# Fitting a helical minibinder to a hydrophobin

How can a binder grip exposed leucines and prolines while also accommodating the aspartate and arginine beside them? Nonpolar groups favor burial, but charged groups need polar partners to replace any water they lose. This site on a hydrophobin from an unclassified Pseudogymnoascus poses that problem for a 65-residue minibinder, which meets it with two helices and their connecting loop.

Target sequence: MRTSIILAAVALLTPSLAAYTCPSSLGPLNTPKCCVGYSEIDCTDPSEAPKNFSDFLRLCGEANGKDPNCCLVLPGTNSVADCRPAPVTLD

Starting binder: SEEERREILEYLLTIAKSSKEAGWSRREIRRIWRNILRELAKLLGLSPKFVRDVYRSAVRQFERQ

Predicted starting complex, target first:
Amino acid sequence: MRTSIILAAVALLTPSLAAYTCPSSLGPLNTPKCCVGYSEIDCTDPSEAPKNFSDFLRLCGEANGKDPNCCLVLPGTNSVADCRPAPVTLD
Amino acid sequence: SEEERREILEYLLTIAKSSKEAGWSRREIRRIWRNILRELAKLLGLSPKFVRDVYRSAVRQFERQ
Repeated sequence: MRTSIILAAVALLTPSLAAYTCPSSLGPLNTPKCCVGYSEIDCTDPSEAPKNFSDFLRLCGEANGKDPNCCLVLPGTNSVADCRPAPVTLD
Repeated sequence: SEEERREILEYLLTIAKSSKEAGWSRREIRRIWRNILRELAKLLGLSPKFVRDVYRSAVRQFERQ
């Protein structure tokens, strides 16, 4: 238990195996998805965890020219209720 | 059902709290509520009347804050 707490703190301080995350400023829209345009249409998970925004954009482009979005997925389902454009970040 | 109504209402209020903390306007919160209810209606076969009643309850409870 104590080692888990210490490892979590160290993980927060070290450069992670970077993954794009939807910023908290988008509230409940916390799930990266590749969708047709900036919408809830035909959303799929990126083929792998995006490393950063540029990687997210590439992964979605490879998925039939889709665009990176941050979405709300209804709990326990694959239903996407709302999306907004994934913010560009310079991680 | 009444259990279903209560669970959906609680979820909407949870989403509104998270949205408000992120700085969303009331208009934006109501839009995401409508989107959530649209998808739930598809998944659960909810009638339009049931959806309207839940939405009105959510608005009423959120406005008390």

All structures and outcomes here are computed, and none has been checked by experiment. Each mutant is compared with the parent sequence, meaning the best design so far, and its mutations carry forward only if it improves on that parent. Target residues are labelled as such; all others are the binder's.

## The loop and its flanking helices

The first mutant combines Ala22Ile, where alanine grazes target Ser24, Ser25 and Gly27, with Glu28Lys, where glutamate has no steady partner. Relative to the parent sequence, these make a far poorer predicted binder. No reliable pose emerges; crowding by the branched isoleucine is one possible cause.

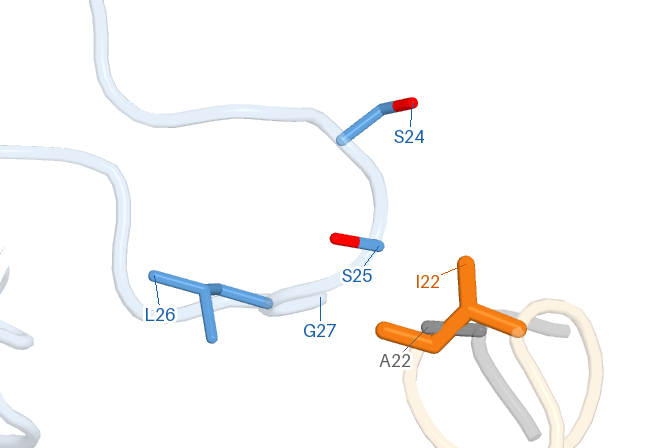
Ala22Ile is overlaid on the parent's pose beside target Ser24 to Gly27, with the old side chain gray, the new one orange and the target blue. Here and below, any dashes link polar atoms that lie close in one sampled model; the text follows the consensus of the predictions, so the two can differ.

Trp24Phe changes the loop residue lying against target Leu26, Pro28 and Leu29, while Leu43Pro changes a helix 2 contact with target Thr77. The mutant is predicted to engage about as strongly as the parent. Proline only brushes target Thr77, but phenylalanine retains both target leucines, suggesting that a smaller aromatic ring can serve.

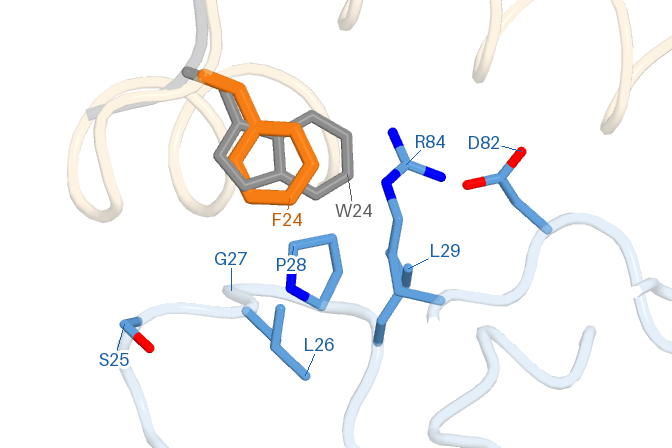
Trp24Phe is shown with target Leu26, Pro28 and Leu29.

Ala22Val revisits the alanine beside target Ser24, and Glu39Tyr replaces a helix 2 contact with target Ala81. This mutant is a much weaker binder in the prediction and has no dependable pose. Both side chains grow, so either might obstruct docking.

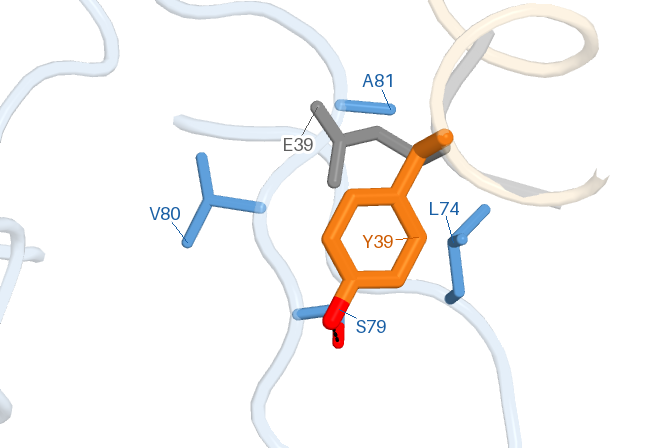
Glu39Tyr is shown with target Leu74, Ser79 and Ala81.

## Around target Pro28

Ser18Gln and Ser19Ala replace helix 1 serines that skim target Pro28, with Ser18 also near target Gly27. With these mutations, the parent is expected to be outperformed, and both carry forward. Both new residues rest against the proline, and Asn35 gains a hydrogen bond to the backbone of target Ala81. Methylene and methyl groups probably suit the nonpolar ring better than hydroxyls do.

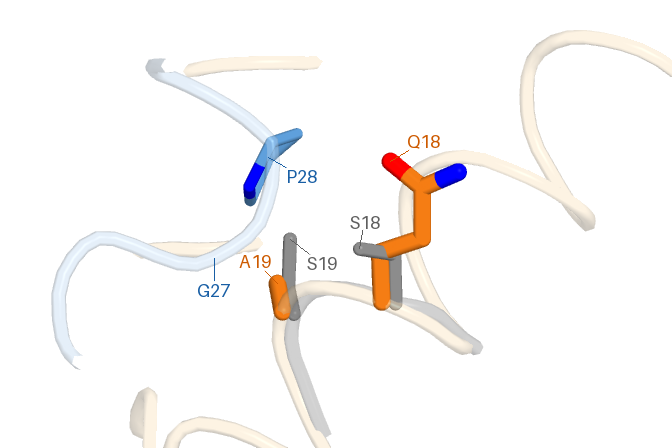
Ser18Gln and Ser19Ala are shown with target Gly27 and Pro28.

Next come Ile15Val, Ala16Gly and Ile32Leu. Ile15 touches target Pro28 and Leu72, Ile32 touches target Leu72 and Asp82, and Ala16 has no steady partner. The predicted advantage goes to the mutant, which becomes the parent. Val15 keeps target Pro28, Leu32 keeps target Asp82, and Trp24 trades target Pro28 for target Arg84. The backbone hydrogen bond disappears too, so contacts do not readily explain the gain.

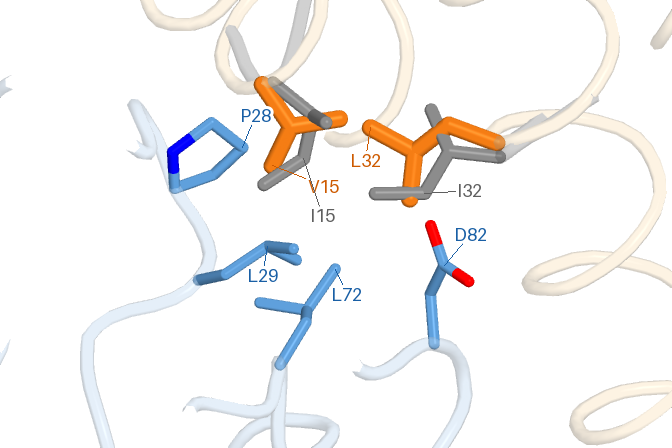
Ile32Leu and Ile15Val are shown with target Pro28, Leu72 and Asp82.

## Helix 2 and the target strands

Ile36Met, Glu39Asn and Leu43Glu alter contacts with the target's Leu72 and Leu74, its Ala81, and its Thr77, respectively. This sequence is modelled to bind far more loosely. Met36 and Glu43 keep their predecessors' partners, while Asn39 shifts to target Ser79. Asn35 loses its hydrogen bond to target Asp82, which may contribute.

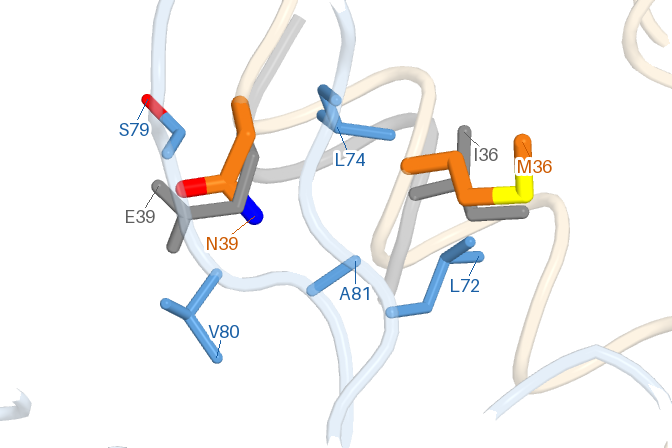
Glu39Asn and Ile36Met are shown with target Leu72, Leu74 and Ser79.

Gln18Ile, Arg31Met and Leu32Tyr replace residues that respectively touch target Pro28, approach the like charge of target Arg84, and touch target Asp82. Together they make a far poorer predicted binder, with no trustworthy placement. Tyrosine may be too bulky here, outweighing any relief of charge repulsion.

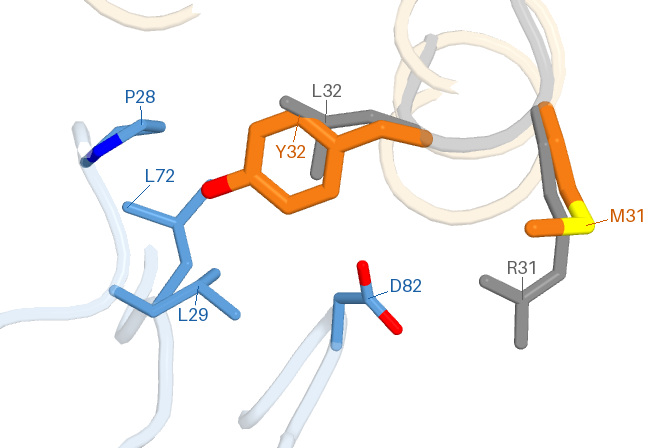
Leu32Tyr and Arg31Met are overlaid on the parent's pose near target Leu72 and Asp82.

Val15Leu enlarges a contact with target Pro28, and Asn35Ile replaces the hydrogen-bond partner of target Asp82. The mutant is computed to engage much less strongly. Leu15 adds target Leu72 and Ile35 meets target Ala81, but the parent's salt bridge from Glu28 to target Arg84 is lost. Isoleucine's side chain cannot donate a hydrogen bond, plausibly leaving the aspartate unsatisfied.

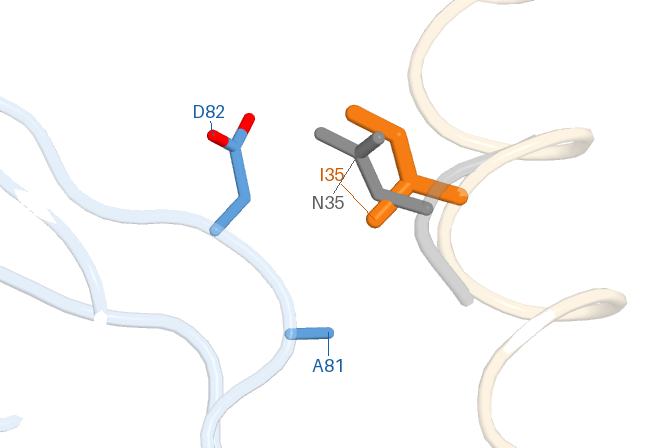
Asn35Ile is shown with target Ala81 and Asp82.

## Target Arg84 and the neighboring surface

Ala22Tyr, Glu28Gln and Arg31Met change the alanine near target Ser24 and two charges near target Arg84, one attracting it and one repelling it. The result is a far weaker predicted binder. Tyr22 lies against target Ser24 and Gly27, Gln28 only grazes the arginine, and Met31 has no steady partner. The added packing may not repay the lost salt bridge.

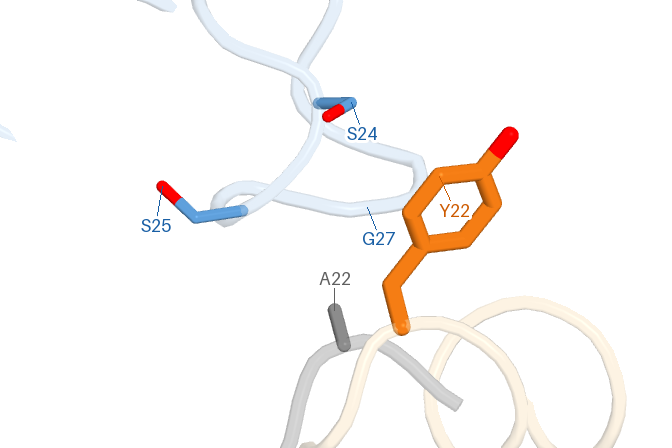
Ala22Tyr is shown with target Ser24, Ser25 and Gly27.

Glu28Gln again neutralizes the partner of target Arg84, now with Leu32Arg at the contact with target Asp82. The parent is expected to remain much the better binder. The mutant finds no convincing pose. Although arginine could pair with aspartate, it may be too long and polar for this space.

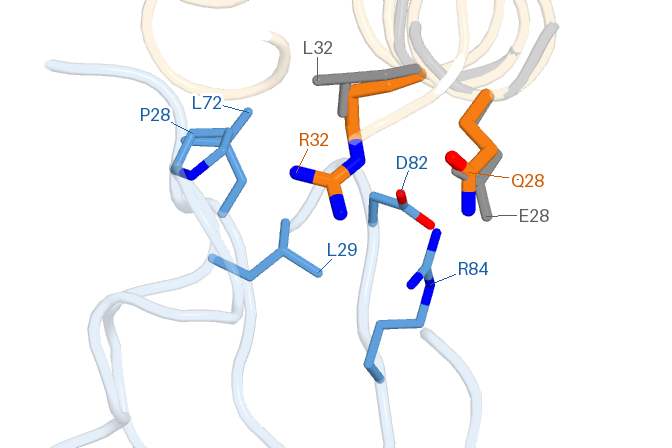
Leu32Arg and Glu28Gln are overlaid on the parent's pose near target Asp82 and Arg84.

Ala19Met, Glu28Tyr and Ile36Trp enlarge residues facing the target's Pro28, its Arg84, and its Leu72 and Leu74, respectively. The predicted advantage lies heavily with the parent. The mutant cannot be placed reliably, perhaps because the added bulk holds the helices off the surface.

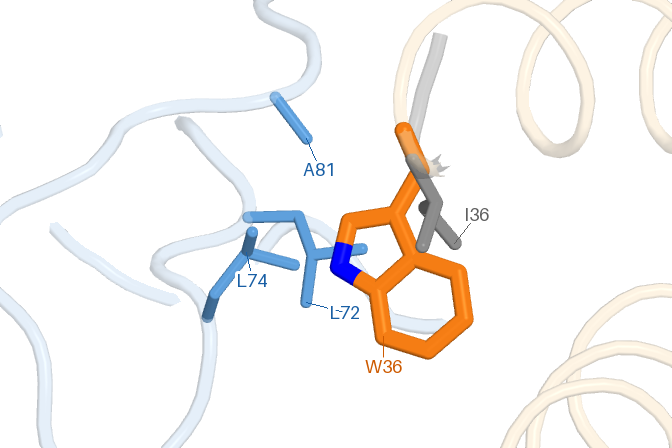
Ile36Trp is overlaid on the parent's pose near target Leu72, Leu74 and Ala81.

Val15Ala shortens the side chain on target Pro28, while Glu28Leu replaces the acid paired with target Arg84. This sequence is modelled to bind far more loosely. Both new residues merely brush those partners, and Ala19 and Trp24 lose contact with the proline and arginine, respectively. Thinner packing and the missing charge could both matter.

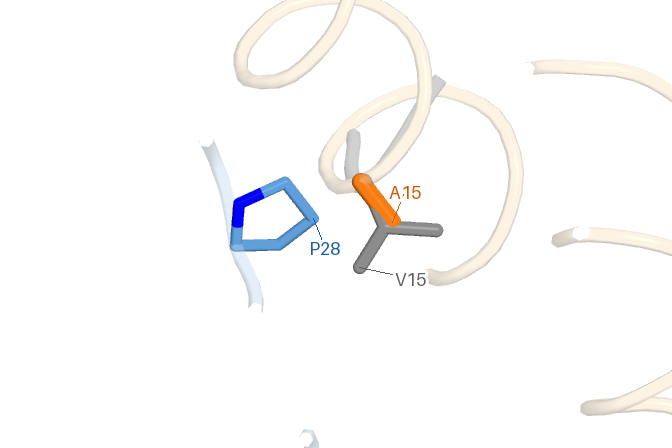
Val15Ala is shown with target Pro28.

## Around target Leu74

Tyr11Met replaces a helix 1 ring resting on target Leu74 and Pro75, and Glu28Met replaces the partner of target Arg84. The pair makes a much poorer predicted binder. Met11 retains only the proline, and the salt bridge disappears. Tyrosine's broad ring probably covers this patch better, though its effect is not isolated.

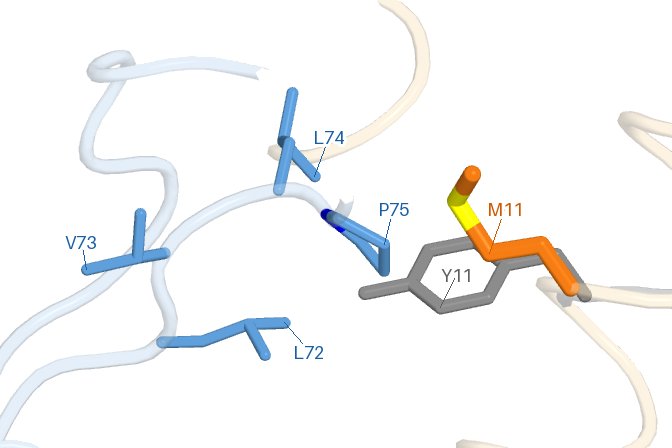
Tyr11Met is shown with target Leu74 and Pro75.

Arg31Tyr removes the positive charge near target Arg84, while Ile36Tyr changes the contact with target Leu72 and Leu74. Predicted engagement is far weaker than the parent's. Tyr31 has no steady partner, Tyr36 lies on target Leu74 and Ala81, and both Tyr11's contact with that leucine and Asn35's hydrogen bond vanish. The ring at 36 may displace its neighbors.

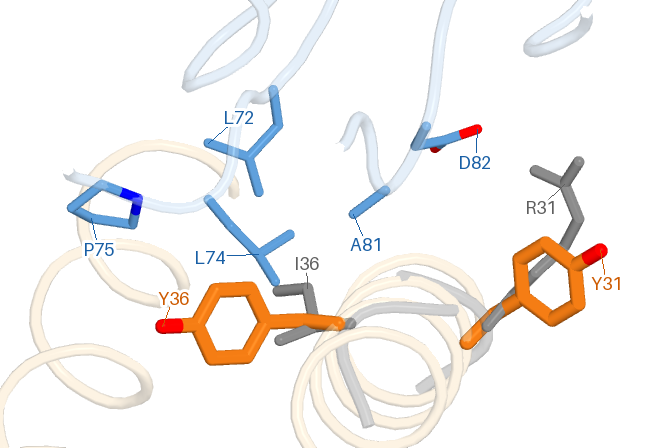
Ile36Tyr and Arg31Tyr are shown with target Leu72, Leu74 and Asp82.

## The amino terminus and the interface rim

Glu2Ala and Glu4Leu replace helix 1 acids with no steady target contact. This mutant is a stronger predicted binder and becomes the parent. The contacts are unchanged and offer no explanation, although reduced negative charge or altered helix stability might contribute.

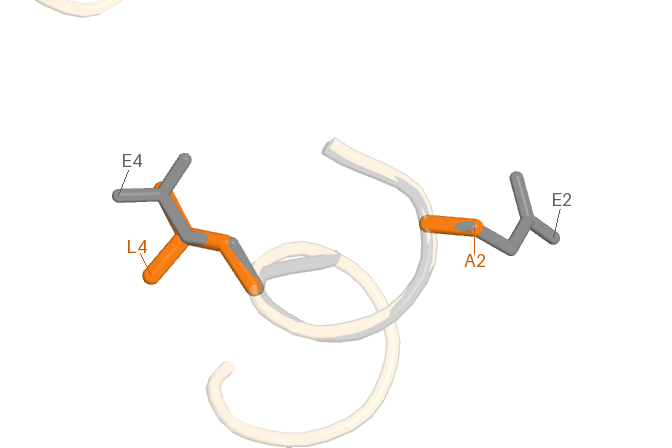
Glu2Ala and Glu4Leu are shown with no target residue close enough to draw.

Glu3Lys reverses a charge with no steady target partner, and Glu39Ala trims the side chain on target Ala81. The parent is expected to be roughly matched, so it stays. Lys3 remains unengaged, Ala39 keeps its contact, and Ala22 settles against target Ser25. The carboxylate at 39 appears dispensable.

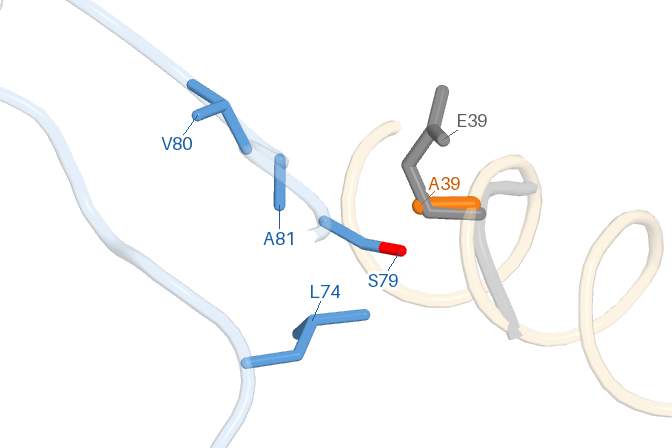
Glu39Ala is shown with target Leu74, Ser79 and Ala81.

## From the loop along helix 2

Val15Leu, at the contact with target Pro28, now accompanies Trp24Val, where tryptophan touches target Leu26, Leu29 and Arg84. The computed comparison strongly favors the parent. Leu15 keeps the proline, but Gln18 and Ala19 lose it, and Val24 only skims target Ser25, Leu26 and Gly27. Losing the aromatic ring probably loosens this region, despite a new salt bridge from Arg31 to target Asp82.

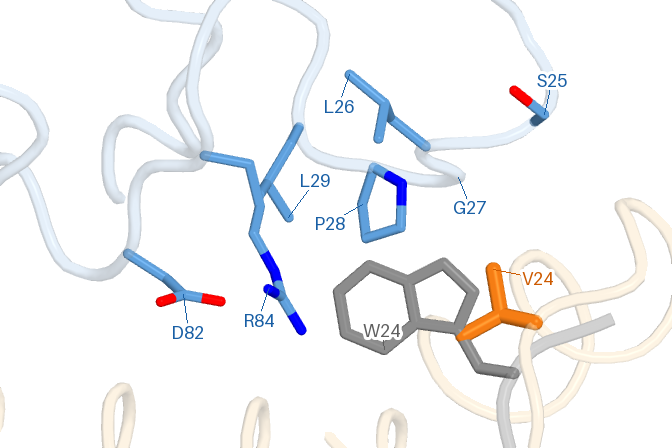
Trp24Val is shown with target Leu26, Leu29 and Arg84.

Val15Ile restores the original residue against target Pro28, and Glu39Lys reverses the charge beside target Ala81. The sequence is predicted to bind about as tightly, so neither mutation is kept. Ile15 regains target Leu72, Arg31 pairs with target Asp82, and Lys39 makes only glancing contacts. Both positions may tolerate these changes, or their effects may cancel.

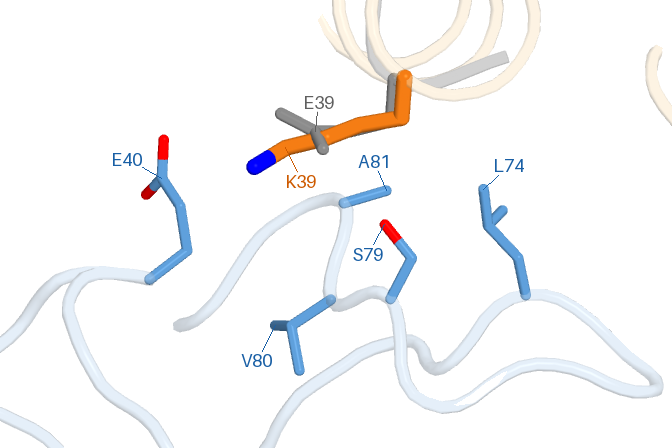
Glu39Lys is shown with target Glu40, Leu74 and Ala81.

Asn35Tyr and Glu39Thr replace the hydrogen-bond donor to target Asp82 and the contact with target Ala81. They make a far poorer predicted binder. Tyr35 touches the aspartate without hydrogen bonding, and Thr39 moves to target Leu74. Since position 39 accepts some other changes, the lost bond is the likelier cause.

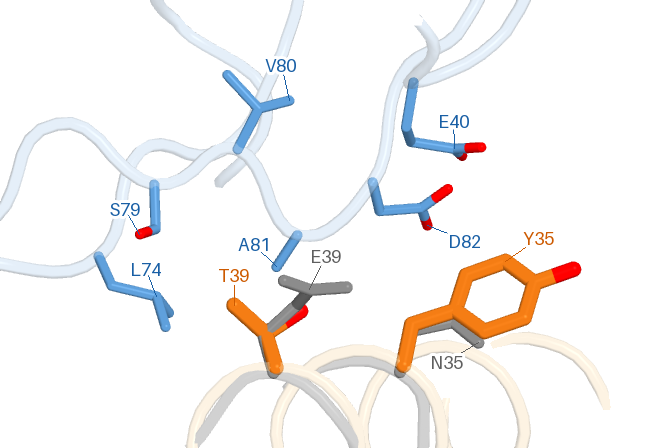
Glu39Thr and Asn35Tyr are shown with target Leu74, Ala81 and Asp82.

## The whole interface

The best design carries Glu2Ala, Glu4Leu, Ile15Val, Ala16Gly, Ser18Gln, Ser19Ala and Ile32Leu. It is predicted to bind far better than the start, with a confidently modelled interface.

Final sequence: SAELRREILEYLLTVGKQAKEAGWSRREIRRLWRNILRELAKLLGLSPKFVRDVYRSAVRQFERQ

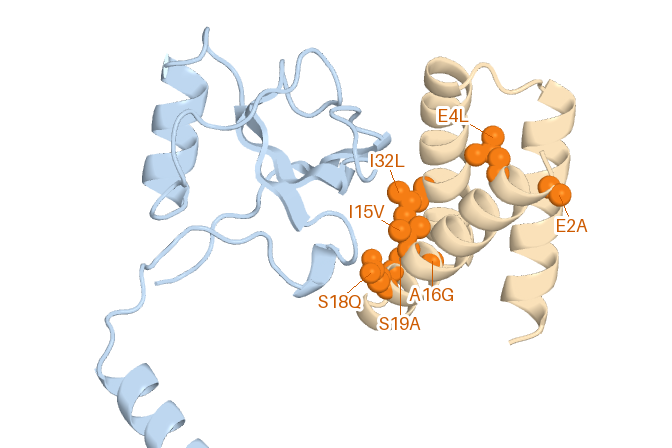
The final complex shows the target in pale blue and the binder in pale orange, with side chains that differ from the start as orange spheres.

Because mutations always come in groups, preferences at single positions are inferences. The predictions favor close nonpolar packing: Val15, Gln18 and Ala19 around target Pro28, an aromatic residue at 24 over target Leu26 and Leu29, and Tyr11, Ile36 and Leu40 around target Leu74. At target Asp82, they favor a hydrogen bond from Asn35 beside an aliphatic residue at 32. Glu28 also seems worth keeping, although its salt bridge to target Arg84 is not a steady feature of the final model. Position 39 accepts alanine or lysine, and uncharged residues at 2 and 4 are favored together.

The predictions argue against enlarging Ala22, putting aromatic rings at 32 or 36 or arginine at 32, removing the rings at 11 or 24, shrinking position 15 to alanine, and trading Asn35's hydrogen bond for bulk.